Supplementary Note: Serial substitutions in a nanobody directed at a carrier domain-containing protein from Halieaceae

The target was a carrier domain-containing protein from Halieaceae, a member of a family of small helical domains that ferry tethered intermediates between enzymes. The binder was a 112-residue nanobody. Both chains are numbered sequentially.

Target sequence: MADYQSCLAFLCELLQKYNRKRVMINENTGLVTDLGLSSLEVMEVIEQIEDHYDISIPLNILPDVNTVADLARKIRDINS
Starting nanobody sequence: EVQLVESGGGLVQAGGSLRLSCVASGIIDDDDLMAWYRQPPGNERDWVATIIGDDTFYADSVKGRFTVSRDNAKNTLYLQMNSLEPEDTATYYCWDLRSQIWGQGTLVTVSS

The predicted pose of the binder on its target:
């Protein structure tokens, strides 16, 4: 069972692999706007989330996800 | 600062074809994920198709009938829609992940 705080912790740890700019990663951090993830990197992150939680993340959510918090909420909602 | 403008929508009979275009004001390239979404009247927005590089992905409801493509020299994303059904009636939007912006939409009406 994934709650928001556990999803947030997992995402912050996962996203460190992409933290080339060495910014602080928290729930307000933008995946594209702050971390500068490429489209391929966004898809890689999604795959790792899917593998970790054994879920399928539908592509229809992509436009709704800008920040780490947005993504954590979507993961929580899929697992609820 | 990218802006997206869709065109090509209209009224078509079931079984017909349309090609939608989405012209970007900025430069697009193979690293950018671009996608088509649609919103049927009175319903939520649905994902239709995605292109990134040479890879294309389709919703089950349109697979085999719709083709997404991109012409980077013209900064244009295309959606070729064949074998149209009344259930395909919707406002179609293009979306760009890098800029996170939407186009204004183009209405497709498929009559029976």
């Amino acid at each position: 069972m994934a709650d928001y705080q556990s999803c947030l912790a997992f995402l912050c740890e996962l996203l460190q692999k992409y933290n080339r700019k060495r910014v602080m990663i928290n729930e307000n951090t933008g995946l594209v706007t702050d971390l500068g993830l490429s489209s391929l990197e966004v898809m890689e992150v999604i795959e790792q989330i899917e593998d970790h939680y054994d879920i399928s993340i539908p592509l229809n959510i992509l436009p709704d996800v800008n920040t780490v918090a947005d993504l954590a909420r979507k993961i929580r909602d899929i697992n609820s | 600062e990218v802006q997206l403008v869709e065109s090509g929508g209209g009224l078509v009979q079931a079984g017909g074809s349309l090609r939608l275009s989405c012209v970007a004001s900025g430069i697009i390239d193979d690293d950018d994920l671009m996608a088509w979404y649609r919103q049927p009247p009175g319903n939520e927005r649905d994902w239709v198709a995605t292109i990134i590089g040479d890879d294309t992905f389709y919703a089950d409801s349109v697979k085999g009938r719709f083709t997404v493509s991109r012409d980077n020299a013209k900064n244009t994303l295309y959606l070729q829609m064949n074998s149209l059904e009344p259930e395909d009636t919707a406002t179609y939007y293009c979306w760009d992940l890098r800029s996170q912006i939407w186009g204004q939409g183009t209405l497709v009406t498929v009559s029976s």

Every structure and every outcome described here was computed, not measured in the laboratory. In the starting model, the nanobody sat against target helices carrying Ser39, Leu40, Val42, Met43, Leu59, Asn60, Leu62 and Pro63. From CDR1, the backbones of Asp31 and Leu33 hydrogen-bonded to target Ser39, and Leu33 also lay against target Met43. Ile52 of CDR2 covered target Ser39 and Leu40. In CDR3, Trp95 covered target Leu62 and Pro63, while Leu97 met target Ser39 and Val42. Framework residues Tyr37, Arg45, Trp47 and Trp102 completed the contact around target Leu59, Asn60, Pro63 and Asp64. This design was the first baseline.

1. The first mutant carried two CDR1 substitutions, Asp31Asn and Asp32Glu. Asp31 made a backbone hydrogen bond to target Ser39, and Asp32 only grazed that serine. The mutant was level with the baseline by the score, and the baseline was kept. Asn31 now lay on target Leu40, Glu32 hydrogen-bonded to target Ser39, and the salt bridge from binder Arg45 to target Asp64 disappeared. These gains and losses may have offset one another.

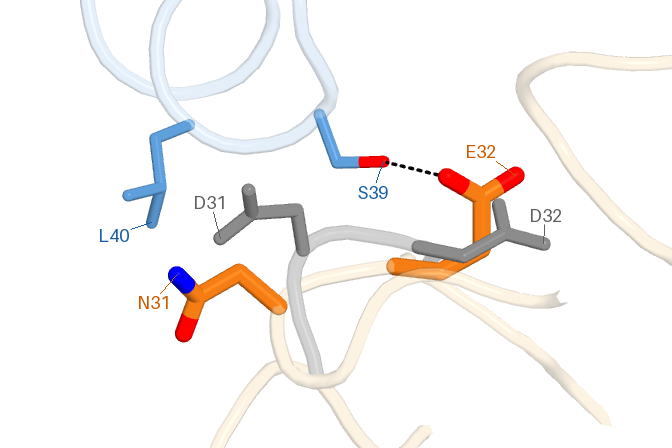
Close-up of Asp31Asn and Asp32Glu with target Ser39 and Leu40; the old side chains are gray, the new ones orange and the target's residues blue. Here and below, any dashes link polar atoms that lie close in one sampled model; the text counts only contacts that most of the models share.

2. The next mutant combined Ile52Lys in CDR2 with Trp95Leu in CDR3. Ile52 rested on target Ser39 and Leu40, and Trp95 on target Leu62 and Pro63. It was far inferior by the score, leaving the baseline unchanged. The model gave no reliable placement, so no new contacts can be described. A charged lysine and a smaller leucine each replaced a hydrophobic contact, and either could have been responsible.

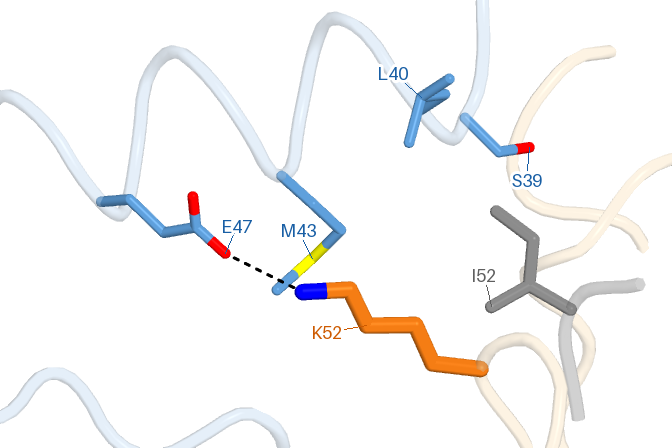
Close-up of Ile52Lys with target Ser39, Leu40, Met43 and Glu47.

3. A single CDR3 substitution followed, Leu97Val. Leu97 packed against target Ser39 and Val42. The mutant came out far behind in the prediction and was not carried forward. Its binding mode could not be modelled with confidence. Valine is also hydrophobic but shorter, so the likely problem was lost reach.

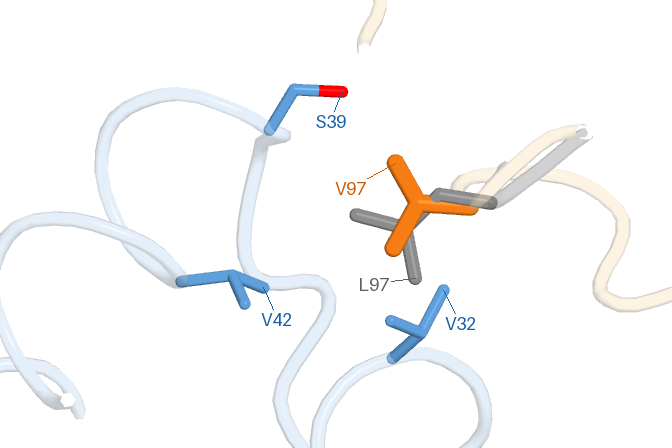
Close-up of Leu97Val with target Val32, Ser39 and Val42.

4. Asp31Thr and Leu33Glu were introduced together in CDR1. Both original residues made backbone hydrogen bonds to target Ser39, and the Leu33 side chain covered target Met43. This mutant was expected to reduce affinity severely, and the baseline stood. No dependable pose emerged. An acidic side chain suits the neighborhood of target Met43 poorly, although the contribution of Asp31Thr cannot be separated.

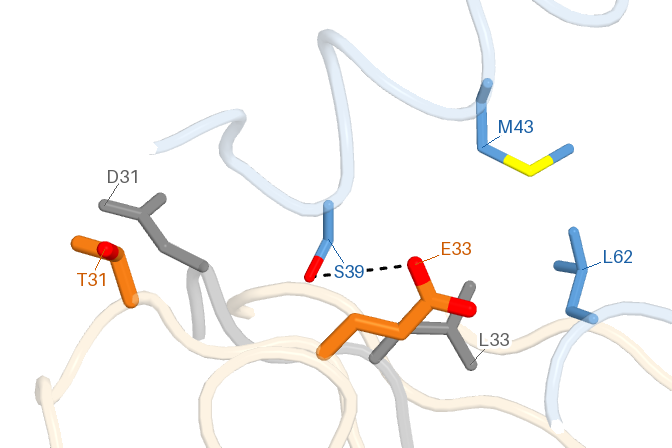
Close-up of Leu33Glu and Asp31Thr with target Ser39, Met43 and Leu62.

5. The fifth mutant paired Leu33Phe in CDR1 with Arg98Glu in CDR3. Leu33 contacted target Ser39 and Met43 as before, and Arg98 merely brushed target Val32. The pair was superior by the score and became the new baseline. Phe33 kept the backbone hydrogen bond to target Ser39 and covered both Met43 and Leu62. Glu98 lay on target Ser38 and Ser39 and hydrogen-bonded to the side chain and backbone of Ser39. Trp47 gained a backbone hydrogen bond to target Asn60, while Leu97 lost its contact with Ser39. Added aromatic surface and the new polar contacts may both have helped, but the pair does not reveal their shares.

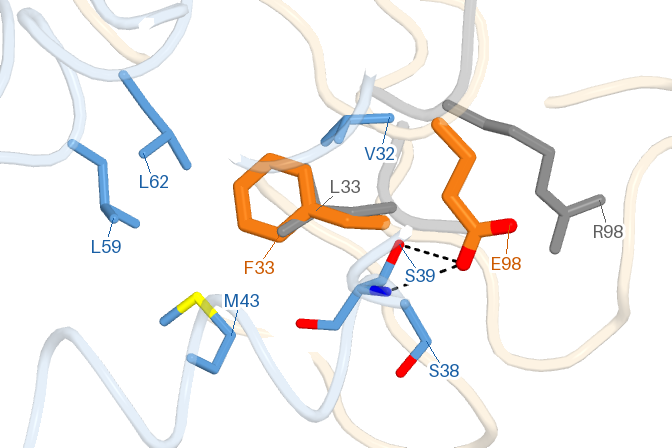
Close-up of Leu33Phe and Arg98Glu with target Val32, Ser38, Ser39, Met43, Leu59 and Leu62.

6. Asp31Leu and Leu97Asp were then combined. In the new baseline, Asp31 lay on target Leu40 and Leu97 on target Val42. The mutant was far inferior by the score, and the baseline was retained. The predicted arrangement was too uncertain to interpret. Placing an acidic group where Leu97 had met a valine is a plausible cause, though the companion substitution clouds the matter.

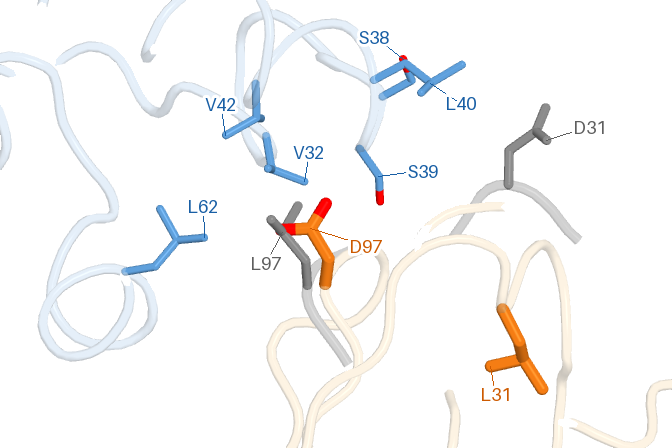
Close-up of Leu97Asp and Asp31Leu, laid onto the earlier design's pose, with target Val32, Ser38, Ser39, Leu40, Val42 and Leu62.

7. Glu98Asp was tested alone. Glu98 packed on target Ser38 and Ser39 and hydrogen-bonded to both the side chain and backbone of Ser39. The substitution was expected to reduce affinity, so Glu98 stayed. Asp98 retained both hydrogen bonds but lost the packing. Its shorter side chain may account for that loss, but whether the loss explains the whole drop is uncertain.

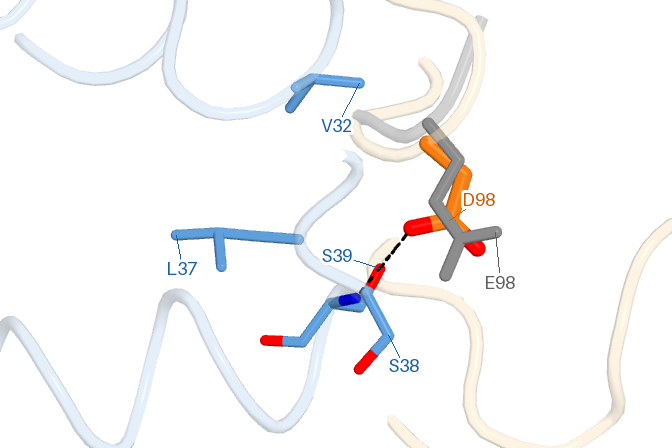
Close-up of Glu98Asp with target Val32, Leu37, Ser38 and Ser39.

8. This mutant joined Ile52Val to Leu97Asn. Ile52 covered target Ser39 and Leu40, and Leu97 covered target Val42. It fell far behind in the prediction, and the baseline did not change. No trustworthy interface was returned. The change at Leu97 is the likelier cause, since even the conservative valine had failed there, but Ile52Val was not isolated.

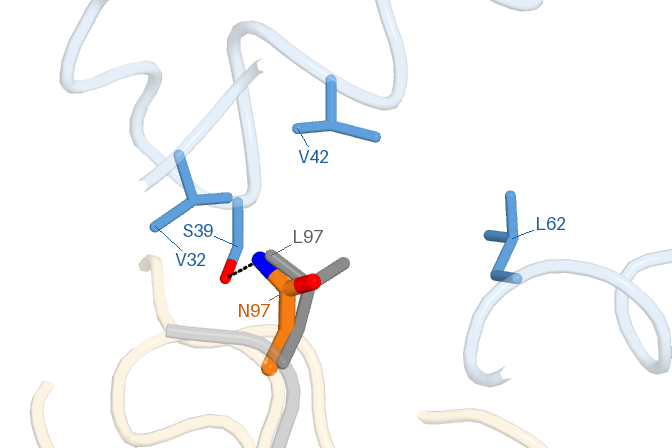
Close-up of Leu97Asn with target Val32, Ser39, Val42 and Leu62.

9. Trp95Leu was paired with Glu98Gln. Trp95 lay over target Leu62 and Pro63, while Glu98 held target Ser39 through its hydrogen bonds and also touched Ser38. The result was far inferior by the score, and neither substitution was kept. The pose was again unreliable. Leucine offers less surface than tryptophan to target Leu62 and Pro63, a possible reason that this pair cannot prove.

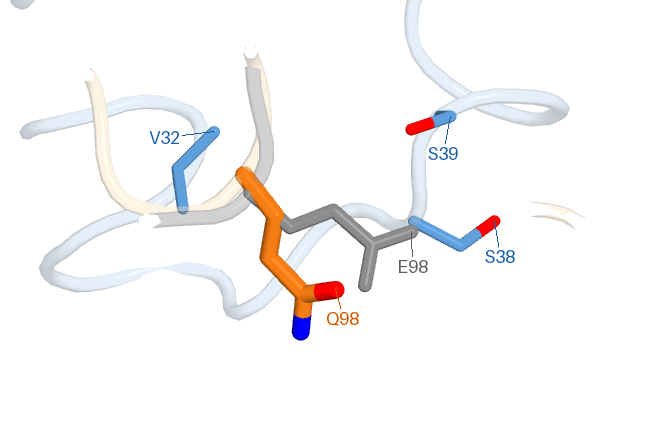
Close-up of Glu98Gln, laid onto the earlier design's pose, with target Val32, Ser38 and Ser39.

10. Phe33Leu and Ile52Leu were made together. Phe33 contacted target Ser39, Met43 and Leu62, and Ile52 contacted target Ser39 and Leu40. The mutant scored on a par with the baseline, which was retained. Leu33 kept its backbone hydrogen bond and the Met43 contact but lost Leu62, and Leu52 only skimmed target Ser39 and Met43. The thinner contacts do not explain the tie.

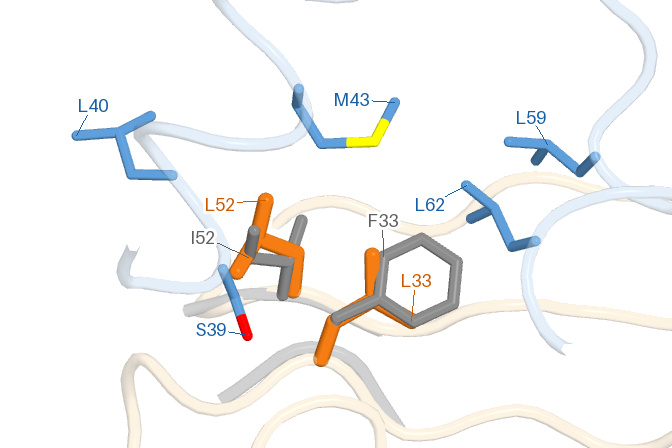
Close-up of Phe33Leu and Ile52Leu with target Ser39, Leu40, Met43, Leu59 and Leu62.

11. Glu98Thr was a single substitution at the CDR3 residue that packed on target Ser38 and Ser39 and hydrogen-bonded twice to Ser39. No meaningful difference in affinity was expected, and Glu98 remained in the baseline. Thr98 kept only a hydrogen bond to the Ser39 side chain. It thus lost more contacts than Asp98 yet fared better, so contacts alone do not explain the ranking at this position.

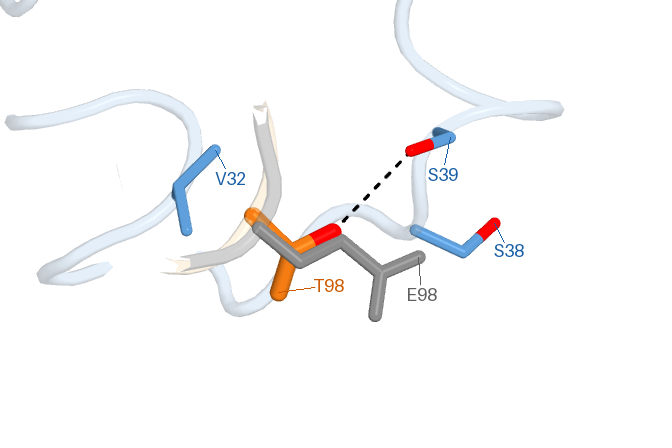
Close-up of Glu98Thr with target Val32, Ser38 and Ser39.

12. Glu98Asp returned, now with Gln100Glu. Glu98 had the contacts just described, and Gln100 lightly touched target Val32, Val65 and Asn66. The double mutant came out behind in the prediction and was dropped. Asp98 again kept both hydrogen bonds without the packing, and Glu100 settled on target Val32. Glu98Asp alone had also been inferior, so the added contact brought no evident rescue.

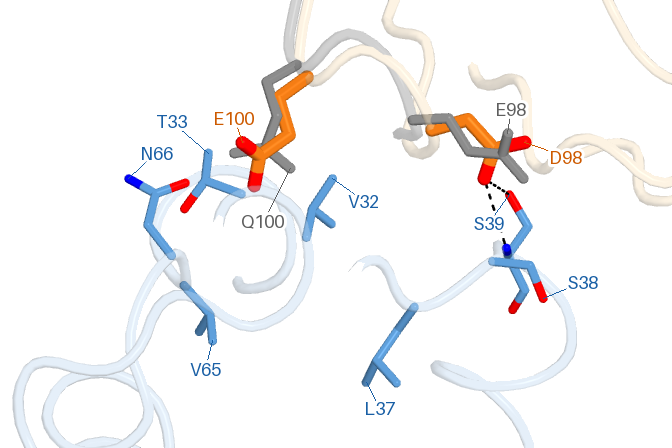
Close-up of Glu98Asp and Gln100Glu with target Val32, Thr33, Leu37, Ser38, Ser39, Val65 and Asn66.

13. Trp95Val tested the CDR3 tryptophan on its own. Trp95 covered target Leu62 and Pro63. The substitution was expected to reduce affinity greatly, and Trp95 was retained. The model lost any well-defined pose. Valine is much smaller and not aromatic, so it probably could not cover the same hydrophobic surface.

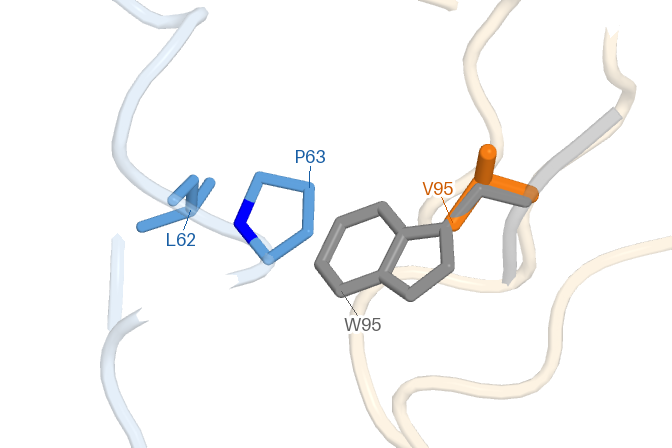
Close-up of Trp95Val, laid onto the earlier design's pose, with target Leu62 and Pro63.

14. Ile52Met was made alone in CDR2, where Ile52 rested on target Ser39 and Leu40. It was superior by the score and was carried forward as the new baseline. Met52 kept target Ser39 and exchanged Leu40 for Met43. Methionine's long, flexible, unbranched side chain may have suited this hydrophobic patch better.

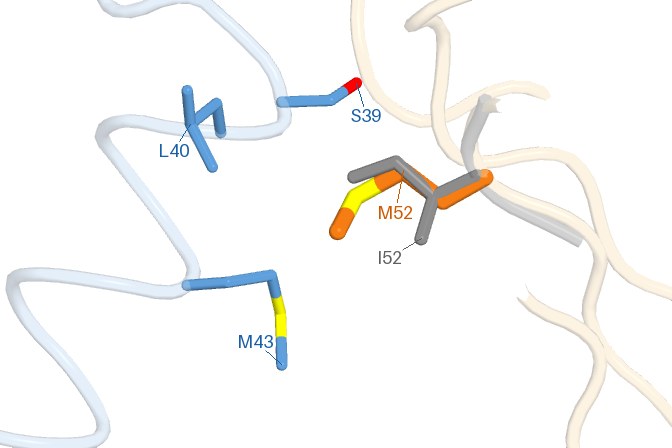
Close-up of Ile52Met with target Ser39, Leu40 and Met43.

15. Asp32Glu in CDR1 was combined with Ser99Arg in CDR3. Asp32 hydrogen-bonded to target Ser39, whereas Ser99 had no lasting contact with the target. The mutant came out ahead in the prediction and became the baseline. Glu32 now only grazed Ser39, and Arg99 still made no stable contact. Met52 added target Leu40 to its contacts, but this small change does not clearly explain the gain, nor can the two substitutions be separated.

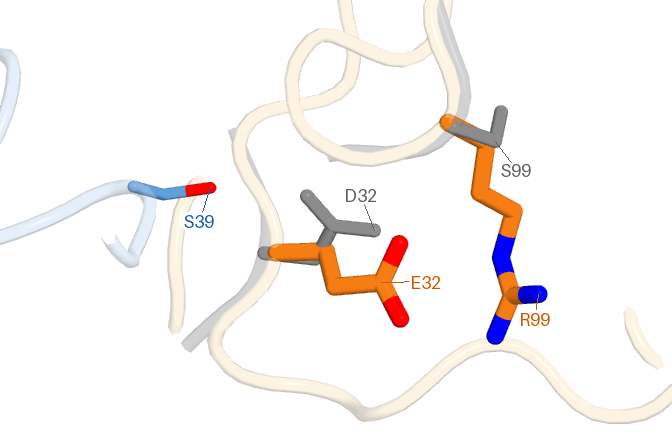
Close-up of Asp32Glu and Ser99Arg with target Ser39.

16. Met52Ile reversed the earlier CDR2 change and was joined by Glu98Gln. Met52 covered target Ser39, Leu40 and Met43, and Glu98 packed on Ser38 and Ser39 while hydrogen-bonding to Ser39. The pair was inferior by the score, so Met52 and Glu98 stayed. Ile52 lost Met43, Gln98 hydrogen-bonded to the backbones of target Leu37 and Ser39, and Tyr37 lost its packing on Asn60. The shorter reach of isoleucine may have contributed, but the share of Gln98 is unknown.

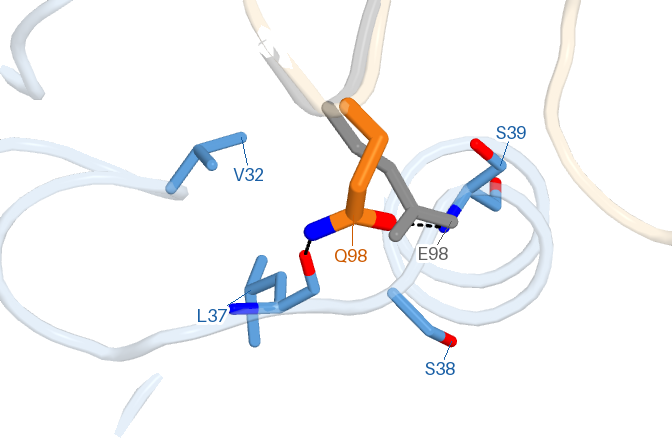
Close-up of Glu98Gln with target Val32, Leu37, Ser38 and Ser39.

17. Phe33Tyr was paired with Trp95Leu. Phe33 contacted target Ser39, Met43 and Leu62, and Trp95 contacted target Leu62 and Pro63. The mutant was far inferior by the score, and the baseline held. No credible placement was obtained. Loss of the tryptophan is the likelier cause, because Trp95Val alone had failed equally badly; Phe33Tyr remains unjudged.

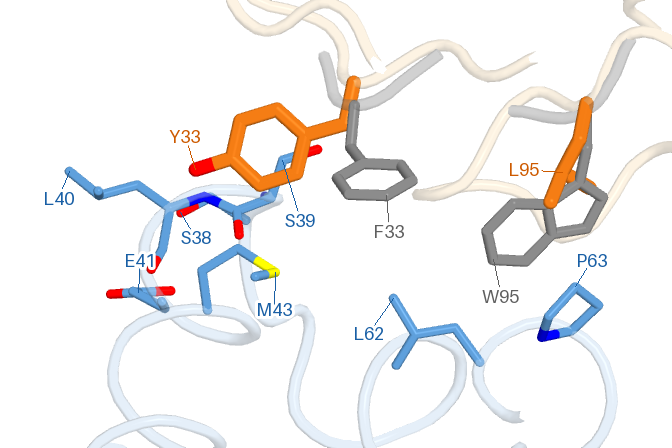
Close-up of Phe33Tyr and Trp95Leu, laid onto the earlier design's pose, with target Ser38, Ser39, Leu40, Glu41, Met43, Leu62 and Pro63.

The best design was therefore the mutant from paragraph 15, which carried Asp32Glu, Leu33Phe, Ile52Met, Arg98Glu and Ser99Arg. It was far superior to the starting design by the score, with a confidently predicted interface.

Final nanobody sequence: EVQLVESGGGLVQAGGSLRLSCVASGIIDDDEFMAWYRQPPGNERDWVATIMGDDTFYADSVKGRFTVSRDNAKNTLYLQMNSLEPEDTATYYCWDLERQIWGQGTLVTVSS

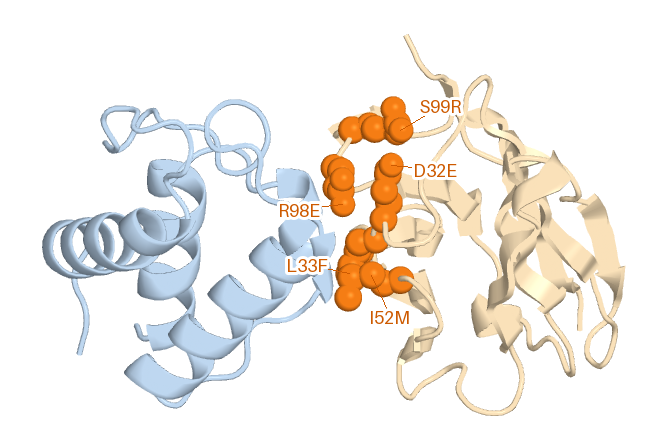
The whole final complex, with the target in pale blue, the binder in pale orange and the side chains that differ from the start as orange spheres.

Overall, the predictions favor a binder that covers the target's hydrophobic helix surface while meeting Ser39 with polar groups. Position 95 wants a large aromatic: Trp95 covered target Leu62 and Pro63, and neither valine alone nor leucine in combinations was tolerated. Position 97 wants leucine against target Val42; valine alone failed, as did pairs containing aspartate or asparagine. At position 52, methionine is favored over isoleucine, and a pair containing lysine failed. Position 33 suits a hydrophobic residue near target Met43 and Leu62. Phenylalanine belonged to a superior pair, but leucine could tie in another, and a pair containing glutamate failed.

Position 98 favors a polar side chain that can hydrogen-bond to target Ser39. Glutamate was preferred to aspartate, though threonine was equivalent. The benefit of Glu32 and Arg99 is known only for the pair. Tyr37, Trp47 and Trp102 appear to support the interface around target Leu59, Asn60 and Pro63, but they were never varied. The main things to avoid are trimming Trp95 or Leu97 and, less certainly, placing charge at positions 33 or 52.